# A Thermosporothrix DUF3224 Domain and an Antibody Fv: A Study in Substitutions

The target is a DUF3224 domain-containing protein from Thermosporothrix.

Target sequence: MGKRCTSNFKVISWEPQPYDEPEKGATLYRTDLKKVFSGALEAESTVCMLSCESEDGKGYVATERITGRLGERFGSFVVQHGGAMEGDKLVETFGYIVPGSGTDELRGLKGRCSFEHTEQAALFHLDYEFEA

Starting antibody, VH and VL: VH: EVQLVESGGGLVQPGGSLRLSCAASGYSFSFSAPHWVRQAPGKGLEWVGYNIPIYDYTNYNEKFKGRFTISSDKSKNTAYLQMNSLRAEDTAVYYCSRERFFLHQTYWGQGTLVTVSS VL: DIQMTQSPSSLSASVGDRVTITCRASQAVRKNRAWYQQKPGKAPKLLIYSAYKLHTGVPSRFSGSGSGTDFTLTISSLQPEDFATYYCQEFHGGLFTFGQGTKVEIK

In silico complex, binder last:
Amino acid sequence: MGKRCTSNFKVISWEPQPYDEPEKGATLYRTDLKKVFSGALEAESTVCMLSCESEDGKGYVATERITGRLGERFGSFVVQHGGAMEGDKLVETFGYIVPGSGTDELRGLKGRCSFEHTEQAALFHLDYEFEA
Amino acid sequence: EVQLVESGGGLVQPGGSLRLSCAASGYSFSFSAPHWVRQAPGKGLEWVGYNIPIYDYTNYNEKFKGRFTISSDKSKNTAYLQMNSLRAEDTAVYYCSRERFFLHQTYWGQGTLVTVSS
Amino acid sequence: DIQMTQSPSSLSASVGDRVTITCRASQAVRKNRAWYQQKPGKAPKLLIYSAYKLHTGVPSRFSGSGSGTDFTLTISSLQPEDFATYYCQEFHGGLFTFGQGTKVEIK
């Protein structure tokens, strides 16, 4: 039986490094971030994000290790996620729990995730279950 | 054409507050990191901080933490610098600037003068 | 905090001279470095980014080099329009730091 939860998050560090700056074309970045989560998930995370950025659009992929407490279970897990924008329009998004990444009480965790930015909040949505 | 226009400078008494605005035109505000940089009369450039609107993340020169707040309004394509508890040494021209792709300040406004004096 | 020390603080030179400005960080860091030119009463302009790359429209007489704690800006043949103050900048740990500036005066 699957569960759905929503948590708030904040970015608490942001360290971009350009790694491909062509004279023509979009710049590629590696950005290291850290986040804190509150609500259904009480946790912190580290993120390695790779992005392609231009005035006409943006895209990213990320690998993120989340460590803390999901409900009553403590441990860590990894999500991979990404998205694309044309101008200000979101045109693509994905997110999932990497199979086999759960540790401790989070072993067997699987599912999907998404990140949402509203004017009021930054939200993390997790649809998950545990393998028996 | 990219333009950055600062406004809101002027004369203010010590202990007072002032909010500076930086209106951007000529391209999308998304994923940009507006910076504030100041220059006291006859002195060099001093970085104040930046905001990343999509992440709701702000980073500051430690010297200004607690007194200055940087924010932005994506719908108005505008960045803000709120300055509180102003002191005489805060007298400077305040520039906003933006990196085209995050790190190097490619676009600069003309600056707005803040004078803190009784 | 990372300190950026430029040398010299000022210099005078003739048109055609080779000019070198050095910027030293207080710690060895692996981050991007930039150079800016500022003329009196004007906003700064980006000259060099990523330590050695010329920004669009910057004349080829400008060049950047160096790594680690030290890097330099060189003007191979100084022109009258190069009268300005030059600032180095470093990004490290999410923070930006400017050098104190180097004023270049044309004789």

Every structure and every change in binding described here was computed by a model; none was measured. Residues are numbered sequentially along each chain.

## 1. CDR-L1 and CDR-L3 of VL

The first round combined two substitutions, VL Asn32 to Gln and VL Gly93 to Arg. Asn32, in CDR-L1, lay against target Pro18. Gly93, in CDR-L3, only grazed target Glu15.

The pair is expected to be a stronger binder than the starting design, and it became the baseline. Gln32 kept Pro18 and added a hydrogen bond to target Glu21, while Arg93 formed a salt bridge with Glu15. A longer amide and a positive charge plausibly suit this acidic edge, though the round does not show which mattered more.

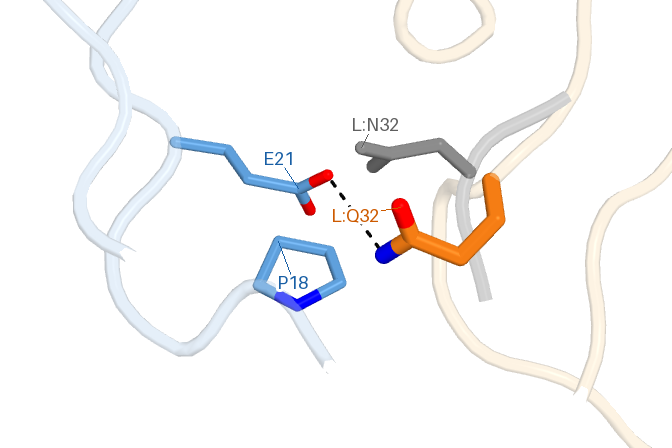
VL Asn32 to Gln with target Pro18 and Glu21, the old binder laid onto the new pose; old side chain gray, new one orange, target residues blue. These views use one predicted model apiece and draw its polar contacts as dashes; the description keeps to bonds found in a majority of the models.

## 2. CDR-H2 and the tip of CDR-H3

Three VH substitutions came together: Tyr57 to Arg, Phe101 to Leu and Phe102 to Ile. Tyr57, in CDR-H2, covered target Val11, Ile12, Ser13 and Trp14. In CDR-H3, Phe101 rested on Glu53, Ser54 and Glu55, with a backbone hydrogen bond to Tyr29, and Phe102 touched Trp14, Tyr29 and Glu53.

By the model, this version is far less likely to bind, and the baseline stood. No reliable placement emerged for the new residues, so their contacts cannot be read. Exchanging Tyr57's ring for a charged chain over a largely nonpolar strand may have contributed.

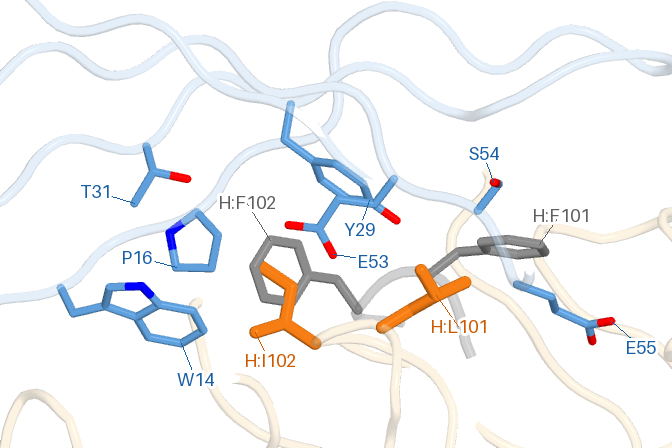
VH Phe102 to Ile and Phe101 to Leu, with target Trp14, Pro16, Tyr29, Thr31, Glu53, Ser54 and Glu55.

## 3. CDR-H1, CDR-H2 and CDR-L1

This round changed VH Phe31 to Tyr, VH Tyr50 to Phe and VL Lys31 to Arg. Phe31 sat on target Lys58 and Met85, with a backbone hydrogen bond to Lys58. Tyr50 brushed Trp14, and VL Lys31 came near Glu21.

The model favored the combination over the baseline, which it replaced. Tyr31 kept the backbone bond and Met85 but no longer lay on Lys58. Phe50 now rested on Trp14, and VL Arg31 had no lasting contact. Nearby, VH Tyr55 exchanged His117 for Leu33, and VH Lys74 and Ser75 reached Glu119. Lys74's positive charge beside Glu119 is a plausible benefit, but no single substitution can take the credit.

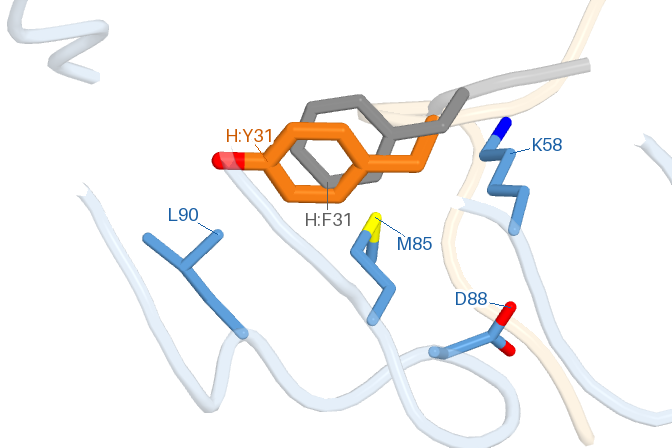
VH Phe31 to Tyr, with target Lys58, Met85, Asp88 and Leu90.

## 4. Two neighbors in CDR-H2

VH Asp56 was changed to Asn and VH Tyr57 to Leu. Asp56 was only marginally in contact with target Lys10; Tyr57 still spanned Val11 to Trp14.

The result is expected to be a weaker binder, so the baseline was kept. Leu57 held Ile12, Ser13 and Trp14 but lost Val11. Asn56 had no steady contact, and VH Ser75 let go of Glu119. Leucine's smaller, non-aromatic side chain probably covers this strand less well, although the loss of Asp56's charge near Lys10 may also have counted.

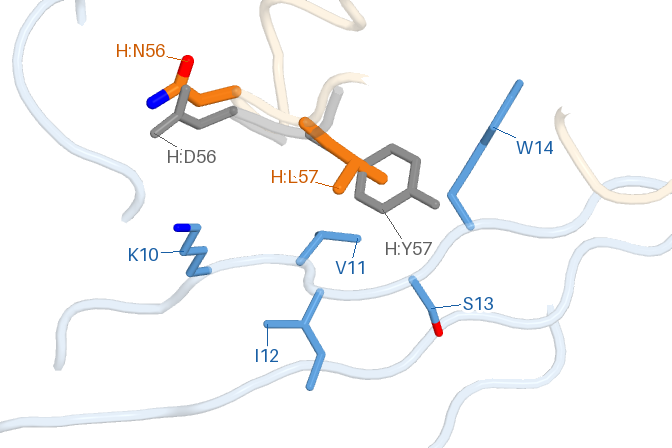
VH Tyr57 to Leu and Asp56 to Asn, with target Lys10, Val11, Ile12, Ser13 and Trp14.

## 5. CDR-H3 and CDR-L3

Four substitutions were made: VH Glu99 to Gln, VH Arg100 to Trp, VH Phe102 to Leu and VL His92 to Ala. Arg100 lay on target Glu55, and its side chain hydrogen-bonded to that residue's backbone. Phe102 touched Trp14, Pro16 and Glu53. Glu99 and VL His92 had no steady contacts.

This set is more likely to bind than its predecessor, by the model, and was carried forward. Trp100's side chain hydrogen-bonded to the backbone of Ser54 and Glu55. It also covered Glu55, Lys58 and Gly87, and its own backbone bonded to Lys58. Leu102 moved to Thr27 and Tyr29, with a backbone hydrogen bond to Tyr29. Gln99 grazed Trp14, while Ala92 remained out of contact. VH Leu103 gained Trp14 and Pro16, and VL Phe91 gained Trp14; VL Lys53 lost a bond to Gly25. Tryptophan's broad surface is a likely contributor, not a proven one.

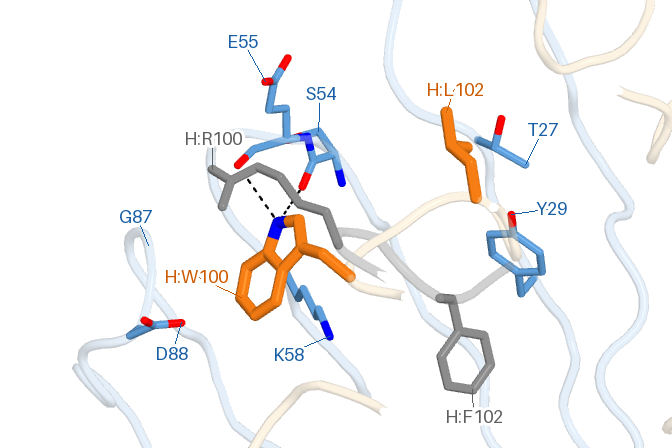
VH Phe102 to Leu and Arg100 to Trp, with target Thr27, Tyr29, Ser54, Glu55, Lys58, Gly87 and Asp88, the old binder laid onto the new pose.

## 6. Both chains, with position 100 revisited

The substitutions were VH Phe50 to Tyr, VH Trp100 to Leu, VL Arg30 to Gly and VL His55 to Gln. Phe50 lay on target Trp14, and Trp100 had the contacts just described. VL Arg30 skimmed Pro18, and VL His55 skimmed Glu55.

Predicted binding fell sharply, and the baseline was retained. Leu100 kept only Glu55. Tyr50 still met Trp14, while VL Gly30 and Gln55 had no steady contacts. VH Tyr55, Ser75 and Leu103 also lost contacts with Val11, Glu119 and Trp14, respectively. Leucine is smaller than tryptophan and its side chain cannot hydrogen-bond, which may explain part of the drop.

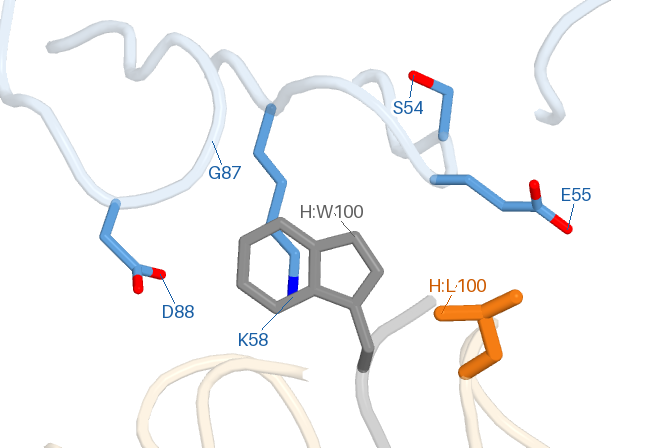
VH Trp100 to Leu, with target Ser54, Glu55, Lys58, Gly87 and Asp88.

## 7. Polar residues in both CDR3 loops

VH Phe101 became Thr, VH Leu103 became Asp, VL Phe91 became Tyr and VL Gly94 became Asn. Phe101 lay on target Ser54 and Glu55; Leu103 on Trp14, Pro16 and Tyr29; VL Phe91 on Trp14 and Pro16. Gly94 had no steady contact.

The new version is expected to bind more strongly and became the baseline. Thr101 rested on Glu53 and Ser54. Asp103 kept Tyr29 and hydrogen-bonded to it. VL Asn94 lay on Pro16 and hydrogen-bonded to the backbone of Trp14, while Tyr91 barely met Tyr29. VH Trp100 gained Asp88, VH Leu102 gained Glu53 and VL Arg30 gained Glu21. New hydrogen bonds plausibly repaid the lost nonpolar contact.

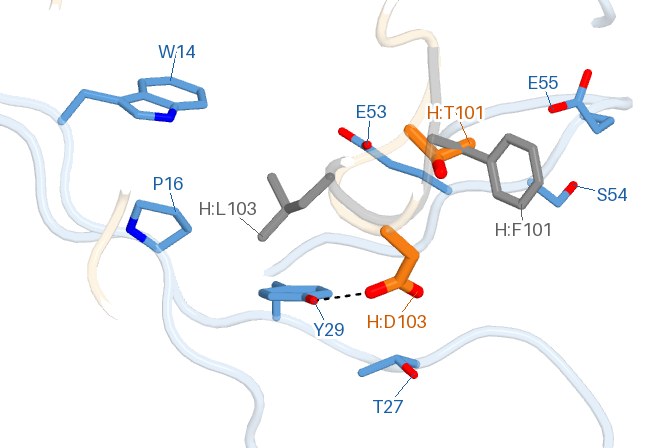
VH Phe101 to Thr and Leu103 to Asp, with target Trp14, Pro16, Thr27, Tyr29, Glu53, Ser54 and Glu55.

## 8. Positions 52 and 102 of VH

VH Ile52 was changed to Met and VH Leu102 to Asn. Ile52 lay on target Trp14. Leu102 touched Pro16, Tyr29 and Glu53, with a backbone hydrogen bond to Glu53.

By the model, the pair is a much weaker binder than the baseline, which remained in place. Met52 still met Trp14, but Asn102 kept none of its predecessor's contacts and formed only a hydrogen bond to Thr27. The whole binder shifted, costing VH Tyr31 its bond to Lys58 and VH Lys74 its contacts with Thr118 and Glu119. Asparagine's polarity may suit the leucine's site poorly.

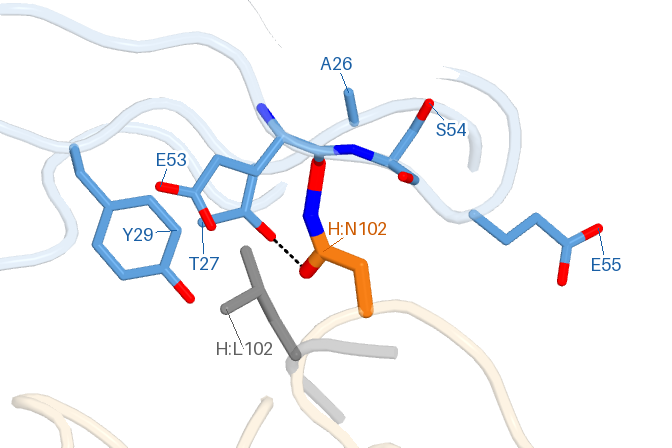
VH Leu102 to Asn, with target Ala26, Thr27, Tyr29, Glu53, Ser54 and Glu55, the old binder laid onto the new pose.

## 9. CDR-L1 trimmed, CDR-H1 and CDR-H3 altered

This round joined VH Ser28 to Thr, VH Asp103 to Ile, VL Arg30 to Gly and VL Gln32 to Gly. Ser28 was at the margin of target Asp88, and Asp103 hydrogen-bonded to Tyr29. VL Arg30 lay on Pro18 and Glu21, with a salt bridge to Glu21; VL Gln32 lay on Pro18.

The design is predicted to be far less likely to bind, and its changes were dropped. Both glycines only skirted Glu21. Ile103 still covered Tyr29 but without the hydrogen bond. Thr28 did gain contact and a backbone hydrogen bond with Asp88, and VH Arg98 formed a salt bridge there. Glycine has no side chain to replace what Arg30 and Gln32 supplied, a probable part of the loss.

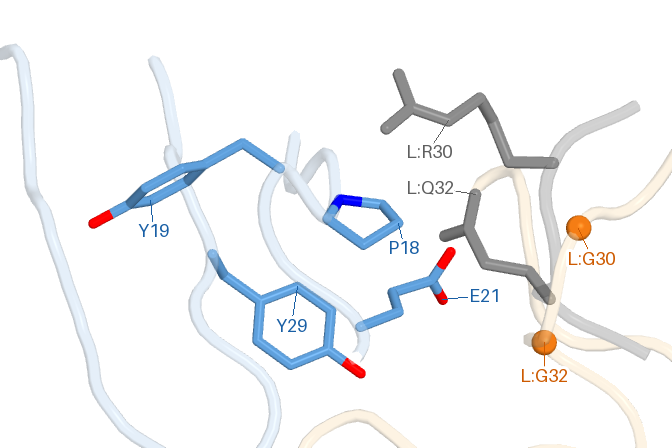
VL Arg30 to Gly and Gln32 to Gly, with target Pro18, Tyr19, Glu21 and Tyr29.

## 10. Four scattered contacts

The substitutions were VH Ile54 to Gln, VH Leu102 to Ile, VH His104 to Lys and VL Gln32 to Met. Ile54 lay on target His117 and made a backbone hydrogen bond to it. Leu102 held Pro16, Tyr29 and Glu53, His104 hydrogen-bonded to Glu55, and VL Gln32 rested on Pro18.

Expected binding was far weaker, leaving the baseline unchanged. The model gave no trustworthy position for the altered residues, so contacts cannot explain the result or single out a cause.

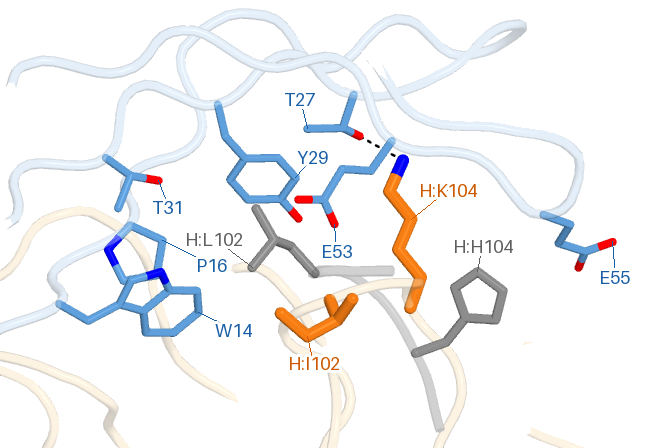
VH Leu102 to Ile and His104 to Lys, with target Trp14, Pro16, Thr27, Tyr29, Thr31, Glu53 and Glu55.

## 11. The base of CDR-H3 and a quiet CDR-L1 position

VH Thr106 was changed to Asp and VL Val29 to Ile. Thr106 only just reached target Glu55, and Val29 had no steady contact.

The model rated this pair the stronger binder, and it became the baseline. Yet Asp106 placed a negative charge near the negative Glu55, and Ile29 touched nothing steadily. VH Ser28 gained a backbone hydrogen bond to Asp88 and VH His104 settled on Glu55, but VH Trp100 lost Glu55 and Gly87, and VH Leu102 lost its packing against Glu53. These contacts do not account for the improvement.

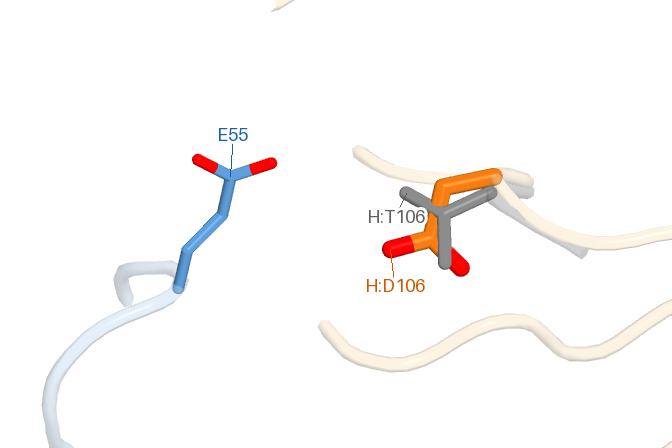
VH Thr106 to Asp, with target Glu55.

## 12. CDR-H2 and CDR-L1 together

VH Tyr57 was changed to Ile and VL Arg31 to Phe. Tyr57 covered target Val11 through Trp14. Arg31 lay on Glu21, its side chain hydrogen-bonded to that residue's backbone.

Binding became much less likely, by the model, and the baseline survived. Ile57 lost Ser13, and VL Phe31 stayed on Glu21 without the hydrogen bond. In CDR-H3, Leu102 exchanged Pro16 for Glu53, Asp103 no longer packed against Tyr29, and His104 left Glu55. The loss of tyrosine's ring and of arginine's charge are both plausible causes.

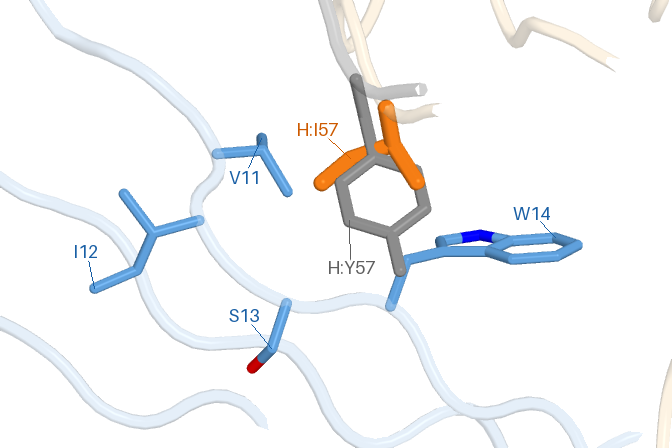
VH Tyr57 to Ile, with target Val11, Ile12, Ser13 and Trp14.

## 13. Nonpolar residues across VH

Four VH substitutions were combined: Ser28 to Leu, Ile52 to Phe, Thr101 to Val and Leu102 to Ile. Ser28 made a backbone hydrogen bond to target Asp88, Ile52 lay on Trp14, and Thr101 lay on Glu53 and Ser54. Leu102 touched Pro16 and Tyr29, with a backbone hydrogen bond to Glu53.

The outcome was a weaker expected binder, and the baseline held. Phe52 and Val101 kept their predecessors' contacts. Ile102 lost Pro16 but gained Trp14 and packing on Glu53. Leu28 lay on Asp88 without the backbone bond, a nonpolar side chain poorly matched to a charged one. VH Tyr57 also lost Val11, and VH His104 lost Glu55.

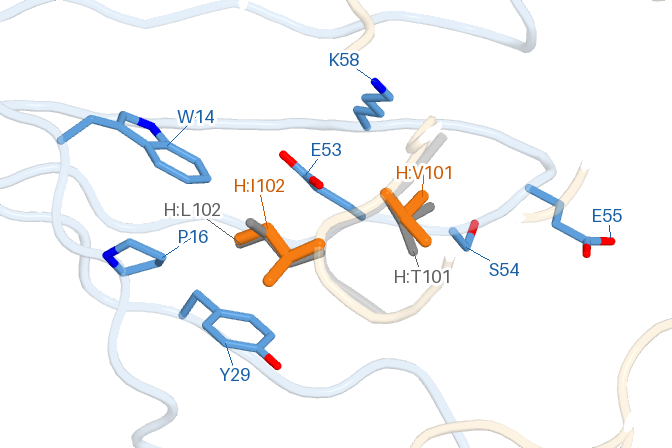
VH Leu102 to Ile and Thr101 to Val, with target Trp14, Pro16, Tyr29, Glu53, Ser54, Glu55 and Lys58.

## 14. Charge around Glu55 and His117

The VH substitutions were Phe50 to Met, Ile54 to Asp, His104 to Arg and Asp106 to Arg. Phe50 had no steady contact in this baseline. Ile54 lay on target His117 with a backbone hydrogen bond, His104 lay on Glu55, and Asp106 was the like charge near Glu55.

Despite two new salt bridges to Glu55, from Arg104 and Arg106, the design is expected to bind far more weakly; the baseline stayed. Asp54 kept both contacts with His117, and Met50 grazed Trp14. VH Ser28 lost its bond to Asp88, Tyr57 lost Val11, and Trp100 exchanged Asp88 for Glu55, while Leu102 gained Glu53. The contacts do not explain so large a drop.

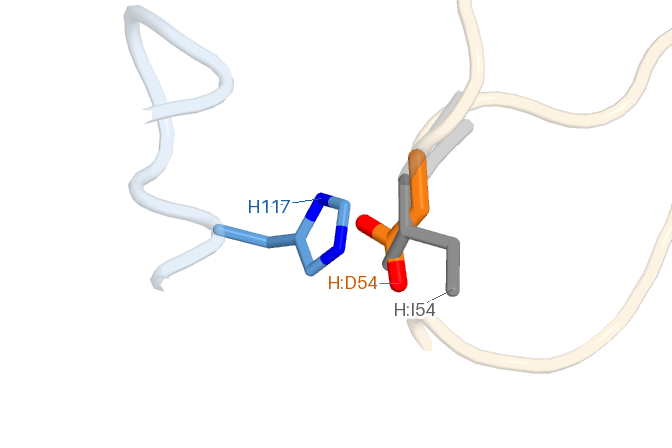
VH Ile54 to Asp, with target His117.

## 15. Larger contacts at the edges, a smaller one in CDR-H2

This round changed VH Ser28 to Tyr, VH Tyr57 to Ile, VH Leu102 to Met and VL Lys53 to Tyr. Ser28, Tyr57 and Leu102 had the baseline contacts already described. VL Lys53 hydrogen-bonded to the backbone of target Pro22 and Gly25.

The combination is less likely to bind than the baseline, by the model, and was not adopted. Tyr28 covered Met85 and Asp88, Met102 added Trp14, and VL Tyr53 spread over Glu23 and Lys24, bonding to the backbone of Pro22, Glu23 and Lys24. Ile57 again missed Ser13. VH Lys74, VH Trp100 and VL Asn94 lost contacts with Glu119, Asp88 and Trp14. Losing tyrosine's ring at 57 may have outweighed the gains.

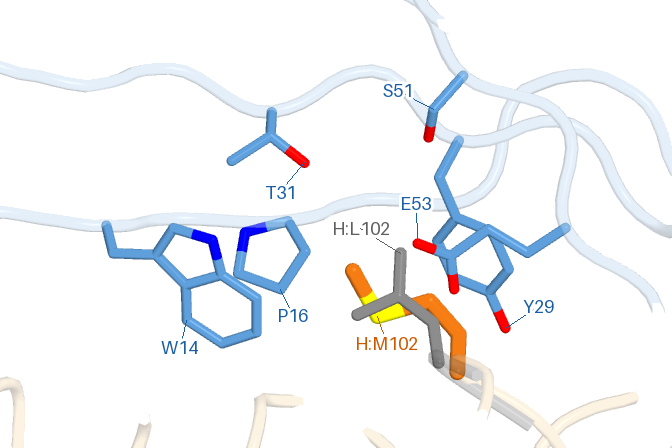
VH Leu102 to Met, with target Trp14, Pro16, Tyr29, Thr31, Ser51 and Glu53.

## The best design

The design from round 11 remained the best. It is expected to be a far stronger binder than the starting antibody.

Final antibody, VH and VL: VH: EVQLVESGGGLVQPGGSLRLSCAASGYSFSYSAPHWVRQAPGKGLEWVGFNIPIYDYTNYNEKFKGRFTISSDKSKNTAYLQMNSLRAEDTAVYYCSRQWTLDHQDYWGQGTLVTVSS VL: DIQMTQSPSSLSASVGDRVTITCRASQAIRRQRAWYQQKPGKAPKLLIYSAYKLHTGVPSRFSGSGSGTDFTLTISSLQPEDFATYYCQEYARNLFTFGQGTKVEIK

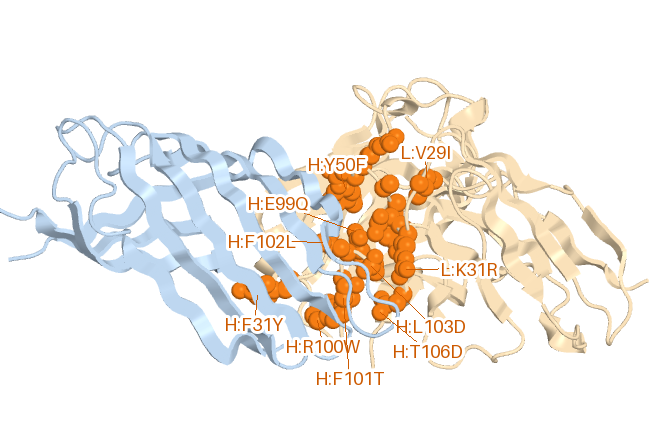
The whole final complex, target pale blue and binder pale orange, with side chains that differ from the start shown as orange spheres.

## What this target wants from a binder

The predictions most consistently favor a large aromatic residue at VH 57, over target Val11 to Trp14. Arg, Leu and Ile there all belonged to weaker designs, though always alongside other changes. Close by, VH Ile52 on Trp14 and VH Ile54 at His117 are worth keeping: no replacement tried at either was in a favored design.

In CDR-H3, the predictions favor Trp at 100, spanning Lys58 and Asp88, and a flexible nonpolar Leu at 102, near Pro16 and Tyr29. Asn, Ile and Met at 102 all accompanied losses. Thr at 101 and Asp at 103, which can hydrogen-bond to Tyr29, came in together with a gain.

From VL, the target's acidic edge at Glu21 appears to suit Arg30, Arg31 and Gln32, and trimming this loop to glycine is best avoided. Asn94 offers a polar contact to the backbone of Trp14.

At VH 28, small Ser is the safer choice beside Asp88; Thr, Leu and Tyr all appeared in weaker designs. Finally, added salt bridges are not a reliable guide: Asp106 was favored near Glu55, whereas the design with Arg104 and Arg106 was not. Since nearly every lesson comes from combined substitutions, each is best retested singly.